User: The target is a DUF1330 domain-containing protein from Zhongshania, possibly just one domain of it: MPVYLLGQLQVKNWGWYKQYQEVTEALVKKHDGRYLVKSAQVDQLEGGSTPPSAVVVIEFPSVEHAQQWYQDPDYQPMIELRKISDVDTELLLVSGVSS

The starting design is an 84-residue minibinder: DEEESEEEVDALVREKLKQFPEEEREDMFLFFKAFLRIFKKNGGSLEFLYKMHRKGRYPSELLRRSFSFAYKFFKKNHDFLIKQ

Backbone model:
């Protein structure tokens, strides 16, 4: 059953983000994921909070694929890079609709 | 003292990064800092960092060179980095 990784990022400095994206995209593919959304164009329709600077939606074949991606040793430096770059990040793993 | 030691490490690393193309140095420095955080979180273990190394499968050549640089630096400067 497919699952969806929802990512919301508050990016203050974009200089590092291209390298982060390239590495992360390769690792998503390694773990059989695919991007459905990868956008810095976020239109807030409702809510009082500041919208994210960037949004990603990644489909994985299963929870196990998504967890293996997140736990991949090659991904860990990207997590630390986000922290060094002062990027507020929310990553949520959610189920799709039943079929 | 921790802040002073961090500045000392940063200066040494930036000096060693002069061996690489200028346009890559800031990215490599940022990756070095990320690897250093991992190194310290794991008690300064070179074996843990070696297990992270995956031959021929890095997503990016820049990341591969950055890891090789960082691993070599940690190996050569292990005692200095651990005393921080």
């Amino acid at each position: 059953m497919p699952v969806y990784l929802l990512g919301q990022l508050q990016v203050k400095n974009w200089g590092w983000y291209k390298q982060y994206q390239e590495v992360t995209e390769a690792l998503v593919k390694k773990h059989d994921g695919r991007y459905l959304v990868k956008s810095a164009q976020v239109d807030q329709l409702e809510g009082g909070s500041t919208p994210p600077s960037a949004v990603v939606v990644i489909e994985f074949p299963s929870v196990e694929h998504a967890q293996q991606w997140y736990q991949d040793p090659d991904y860990q430096p990207m997590i630390e890079l986000r922290k060094i770059s002062d990027v507020d990040t929310e990553l949520l793993l959610v189920s799709g609709v039943s079929s | 003292d921790e802040e002073e030691s961090e500045e000392e490490v940063d200066a040494l690393v930036r000096e060693k990064l002069k061996q690489f193309p200028e346009e890559e140095r800031e990215d490599m420095f940022l990756f070095f800092k990320a690897f250093l955080r991992i190194f310290k979180k794991n008690g300064g273990s070179l074996e843990f960092l070696y297990k992270m190394h995956r031959k021929g499968r890095y997503p990016s050549e820049l990341l591969r060179r950055s890891f090789s640089f960082a691993y070599k630096f940690f190996k050569k400067n292990h005692d200095f980095l651990i005393k921080q």

How does it sit?

Expert: The structures and binding changes here are all computed predictions, not measurements. The binder lies against a mostly helical site. On its second helix, Leu30, Phe31, Phe35 and Ile38 cover the target's Pro77, Met78 and Leu81, while Arg37 and Lys41 form salt bridges with the target's Glu80. Further along the binder, Met52 meets the target's Pro73 and Pro77, and Pro59 and Leu63 rest on its Val23.

User: What do R37M, I38L and R57I do together?

Expert: The variant ranks lower than the start, with no reliable pose. The binder gives up Arg37's salt bridge, reshapes Ile38 beside the target's Gln76, Pro77 and Glu80, and replaces Arg57, which only grazes the target's Asp74. Their effects can't be separated.

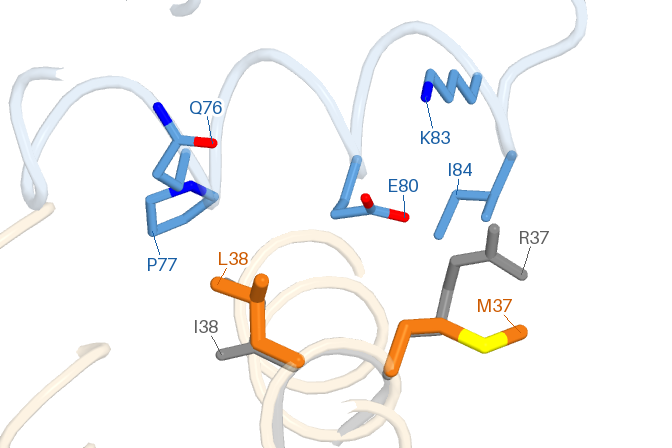
I38L and R37M near the target's Pro77, Glu80 and Ile84, with old side chains gray, new ones orange and target residues blue. Dashes in these pictures mark polar contacts in a single prediction; the text goes by what most predictions agree on, which may be fewer bonds.

User: And R37D alone?

Expert: Predicted affinity falls, and the binder's placement becomes uncertain. Aspartate puts a negative charge where arginine pairs with the target's Glu80, so repulsion is plausible.

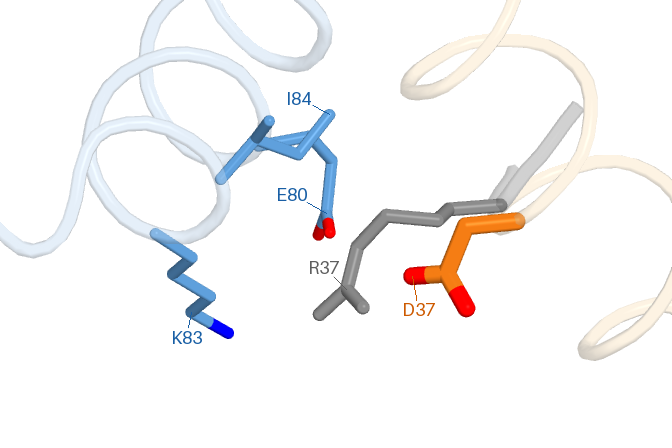
R37D laid onto the earlier pose, beside the target's Glu80, Lys83 and Ile84.

User: What about R37W?

Expert: It underperforms in silico, also without a dependable pose. Tryptophan's bulky ring may fit poorly where flexible arginine lies along the target's Glu80 and Ile84.

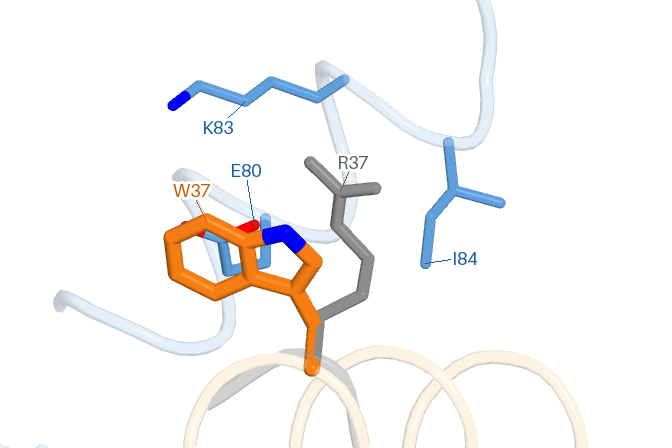
R37W overlaid on the earlier pose, with the target's Glu80, Lys83 and Ile84.

User: How does L63K fare?

Expert: It is expected to hurt. Leu63, on the binder's fourth helix, covers the target's Val23. The lysine variant has no clear placement, perhaps because a charge suits that nonpolar spot poorly.

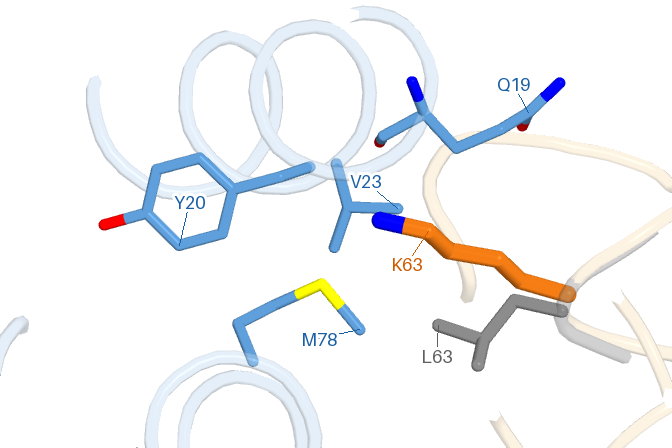
L63K laid onto the earlier pose, near the target's Tyr20, Val23 and Met78.

User: And L49F?

Expert: Predicted affinity rises sharply, making this the best design so far. Neither side chain at this third-helix position steadily touches the target, and the binder's Met52 even loses contact with the target's Pro73. Contacts don't explain the gain, though the ring might improve packing within the binder.

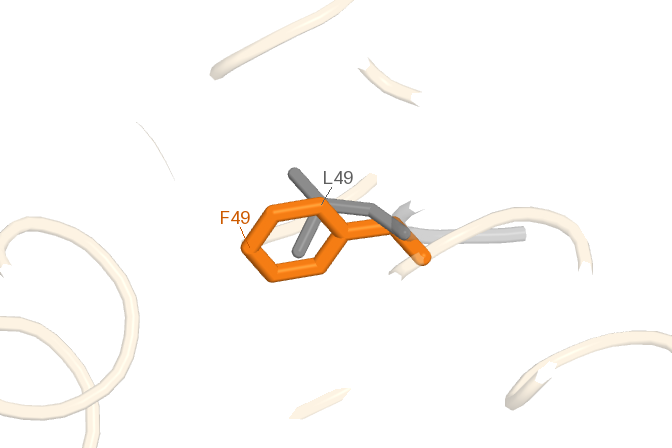
L49F, with no target residue close enough to draw.

User: With Phe49 kept, what does F31Y do?

Expert: It ranks far lower, and no convincing pose emerges. The binder's Phe31 lies against the target's Gln19 and Met78. Tyrosine adds only a hydroxyl, which may be hard to accommodate there.

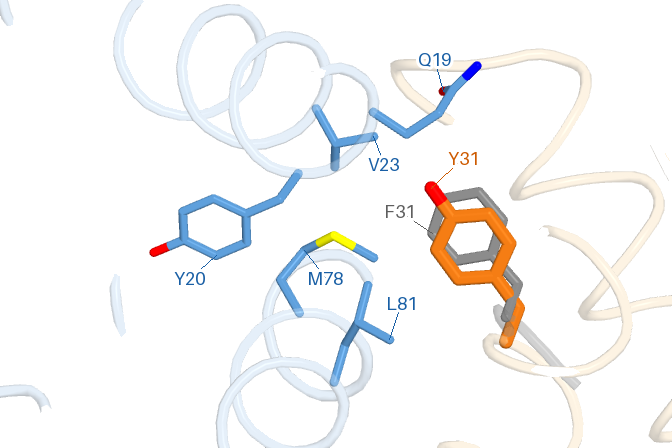
F31Y among the target's Gln19, Val23, Met78 and Leu81.

User: What about R37S?

Expert: Predicted affinity falls steeply, leaving the pose unresolved. In the best design so far, the binder's Arg37 pairs with the target's Glu80 and lies along its Ile84 and like-charged Lys83. Serine has neither the charge nor the reach, which may matter in this background.

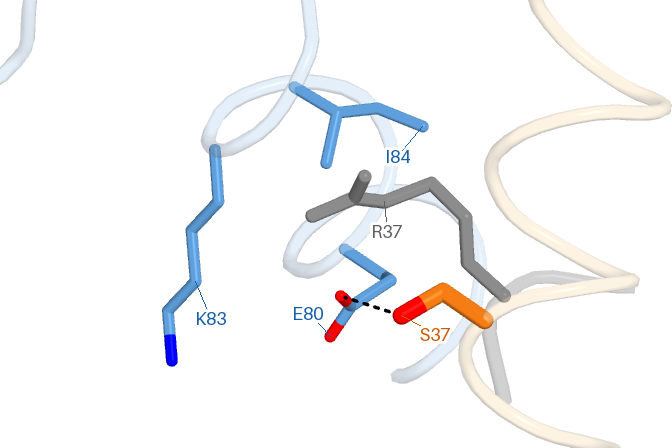
R37S beside the target's Glu80, Lys83 and Ile84.

User: How about F31V, K33Y and A34I together?

Expert: The variant underperforms badly in silico and lacks a trustworthy pose. Valine removes the binder's Phe31 ring, and tyrosine replaces a lysine that just brushes the target's Ile84. Isoleucine may crowd the spot where Ala34 nestles against the target's Pro77, Glu80 and Leu81. No single change can be blamed.

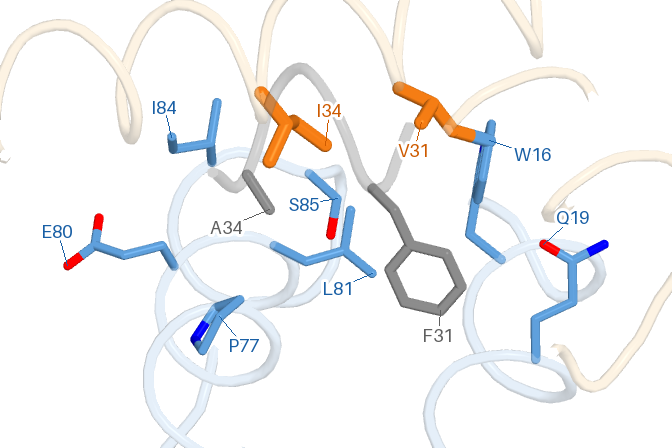
A34I and F31V near the target's Gln19, Pro77, Glu80 and Leu81.

User: And P59V?

Expert: It is expected to hurt considerably, with placement in doubt. Pro59, in a binder loop, touches the target's Val23, Leu27 and Asp74. Valine is also nonpolar, but lacks the ring that restrains the backbone and may help shape this loop.

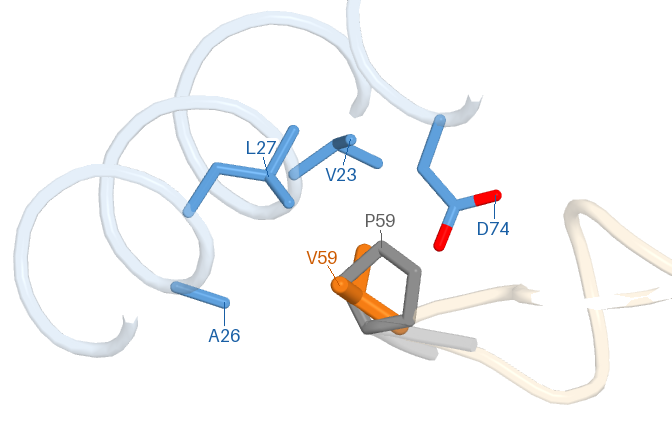
P59V beside the target's Val23, Ala26, Leu27 and Asp74.

User: What does F35G do?

Expert: It ranks much lower, with no settled pose. The binder's Phe35 covers the target's Pro77, and aromatic rings often pack well on proline. Glycine removes that surface and may also loosen the helix.

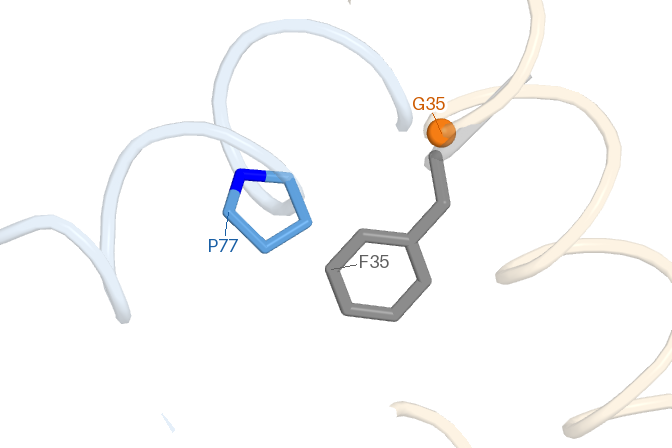
F35G overlaid on the earlier pose, next to the target's Pro77.

User: What if P59V comes with V9I and K55G?

Expert: Predicted affinity falls relative to the best design so far. The binder's Val59 keeps the target's Val23 and picks up Ala26, but loses Leu27 and Asp74. Binder positions 9 and 55 make no steady target contact before or after, although they could act indirectly.

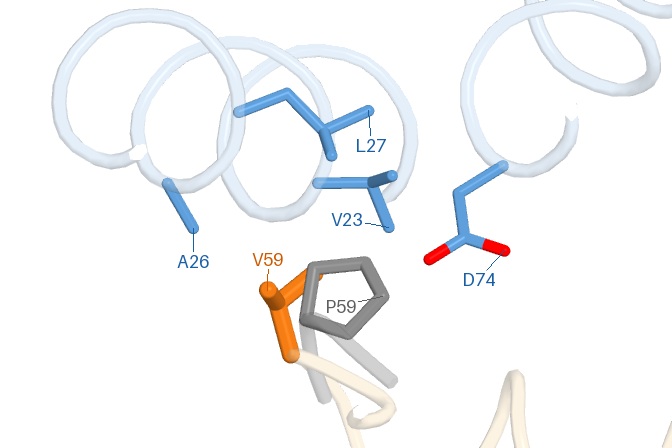
P59V with the target's Val23, Ala26, Leu27 and Asp74.

User: And L12I, R37S and R65K together?

Expert: This variant outperforms the best design so far in silico and replaces it. The binder's Ser37 packs against and hydrogen-bonds to the target's Glu80, giving up the salt bridge and Ile84 contact but also the like-charge encounter with Lys83. Binder positions 12 and 65 have no lasting target contact either way. Since R37S alone ranks far lower, the gain belongs to the combination, for reasons the contacts don't reveal.

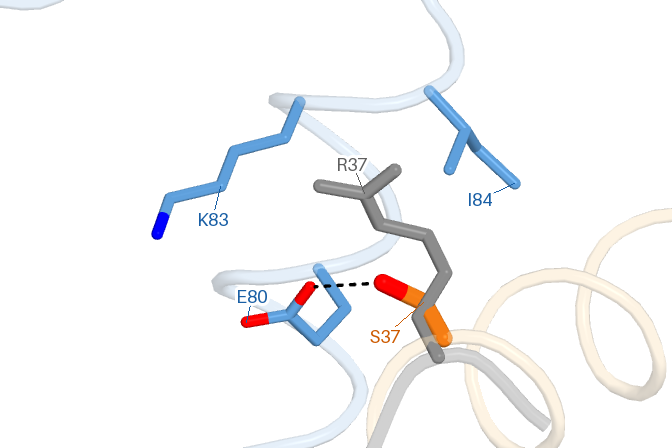
R37S near the target's Glu80, Lys83 and Ile84.

User: From that design, what about F31R, F35L and K55L?

Expert: The variant ranks far lower, with no credible pose. Arginine brings charge to where the binder's Phe31 meets the target's Gln19, Met78 and Leu81, and Leu35 offers its Pro77 no ring. The binder's Lys55, now salt-bridged to the target's Asp74, loses its charge. Any of these could contribute.

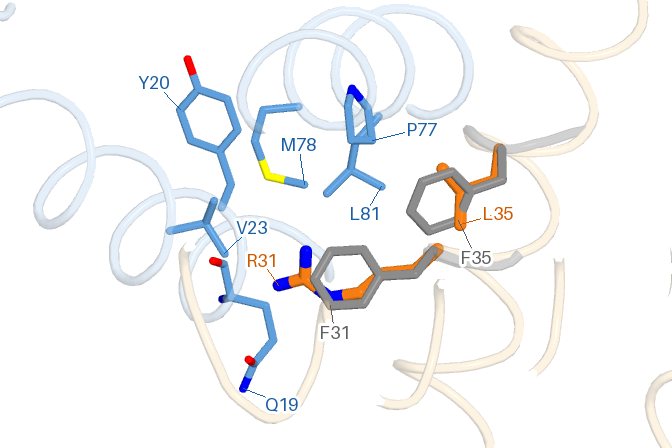
F31R and F35L laid onto the earlier pose, near the target's Gln19, Pro77, Met78 and Leu81.

User: How does M52Y do?

Expert: Predicted affinity rises, and the change is carried forward. At this third-helix position, methionine touches the target's Asp74. Tyrosine packs against both Pro73 and Asp74 and hydrogen-bonds to the latter. A ring with a polar tip seems to suit this mixed surface, although the binder's Pro59 loses contact with the target's Leu27.

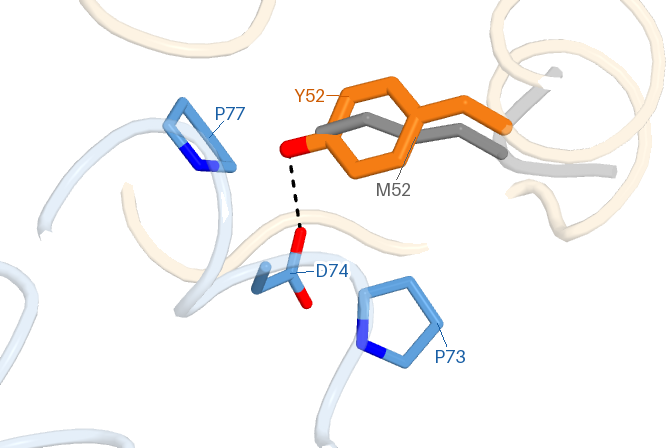
M52Y beside the target's Pro73, Asp74 and Pro77.

User: What about F31Y, Y52K and G56R together?

Expert: They are expected to hurt substantially, and the pose is uncertain. The binder's Phe31 gains a hydroxyl, lysine replaces the ring lying on the target's Pro73 and Asp74, and arginine replaces a loop glycine with no steady target contact. Their shares of the loss are unclear.

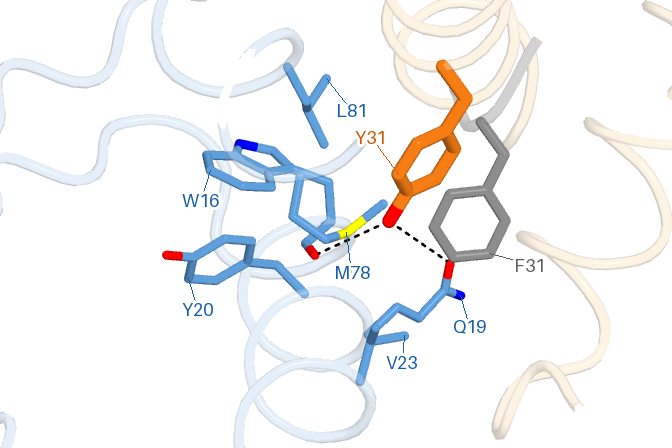
F31Y near the target's Trp16, Gln19, Met78 and Leu81.

User: And G56R by itself?

Expert: It underperforms in silico. Neither residue steadily touches the target, so contacts offer no explanation. The binder's loop may favor a backbone shape that glycine adopts more easily.

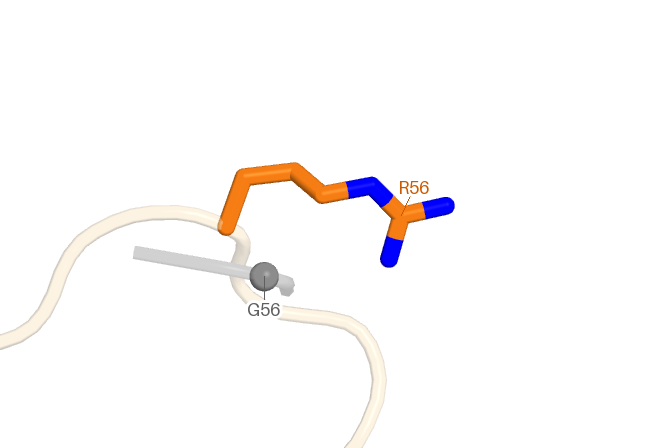
G56R, with no target residue within drawing range.

User: And F31Y alone in this background?

Expert: Predicted affinity falls sharply. Like phenylalanine, the binder's Tyr31 touches the target's Gln19, Met78 and Leu81, but other contacts shift. The binder's Asp27, Ala34 and Phe48 lose the target's Gln19, Leu81 and Gln76, respectively. Its His53 and Tyr58 reach the target's Pro77, with Tyr58 also meeting Asp74. The hydroxyl appears to force a poorer overall fit.

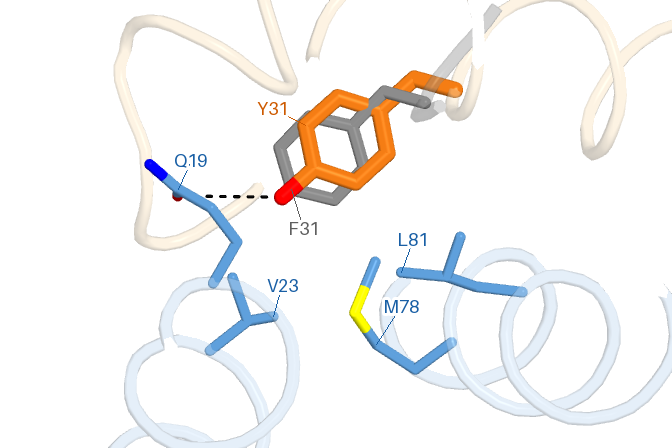
F31Y with the target's Gln19, Val23, Met78 and Leu81.

User: What about F31Y with P59V and H78Y?

Expert: It ranks lower than the best design so far. The binder's Tyr31 hydrogen-bonds to the backbone of the target's Gln19 and trades Leu81 for Val23. The binder's Val59 leaves Val23 for the target's Ala26 and Leu27, adding a backbone hydrogen bond to Asp74, while binder position 78 still has no steady contact. Among other shifts, the binder's Lys55 loses its salt bridge and Ala34 leaves the target's Glu80. The new hydrogen bonds apparently don't compensate.

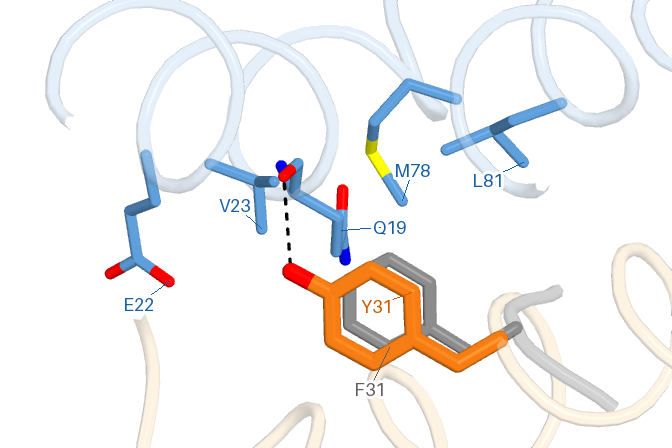
F31Y beside the target's Gln19, Val23, Met78 and Leu81.

User: Which design is best overall?

Expert: The one carrying L12I, R37S, L49F, M52Y and R65K ranks far higher than the start, with a confidently predicted interface. Its sequence is: DEEESEEEVDAIVREKLKQFPEEEREDMFLFFKAFLSIFKKNGGSLEFFYKYHRKGRYPSELLRKSFSFAYKFFKKNHDFLIKQ

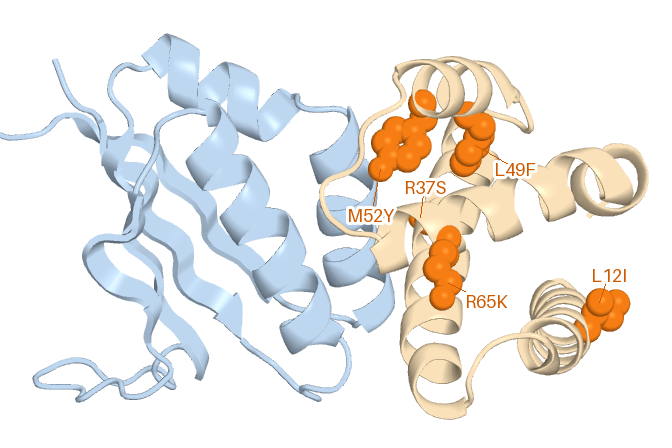
The final complex, with the target pale blue, the binder pale orange and side chains that differ from the start as orange spheres.

User: What does this target want from a binder?

Expert: The predictions favor a nonpolar center. Binder Phe31 lies against the target's Gln19, Met78 and Leu81, Phe35 and Ile38 cover its Pro77, and small Ala34 fits alongside. Binder Pro59 and Leu63 cover the target's Val23.

Around that center, they favor polar partners for the target's acids: Tyr52 and Lys55 for Asp74, Ser37 and Lys41 for Glu80. Ser37 is supported only together with Ile12 and Lys65. Binder residues without steady target contact count too, with phenylalanine favored at 49 and glycine over arginine at 56.

The predictions argue against replacing the binder's Phe31, even with tyrosine, stripping the ring from 35, or putting valine at 59, lysine at 63, or aspartate or tryptophan at 37.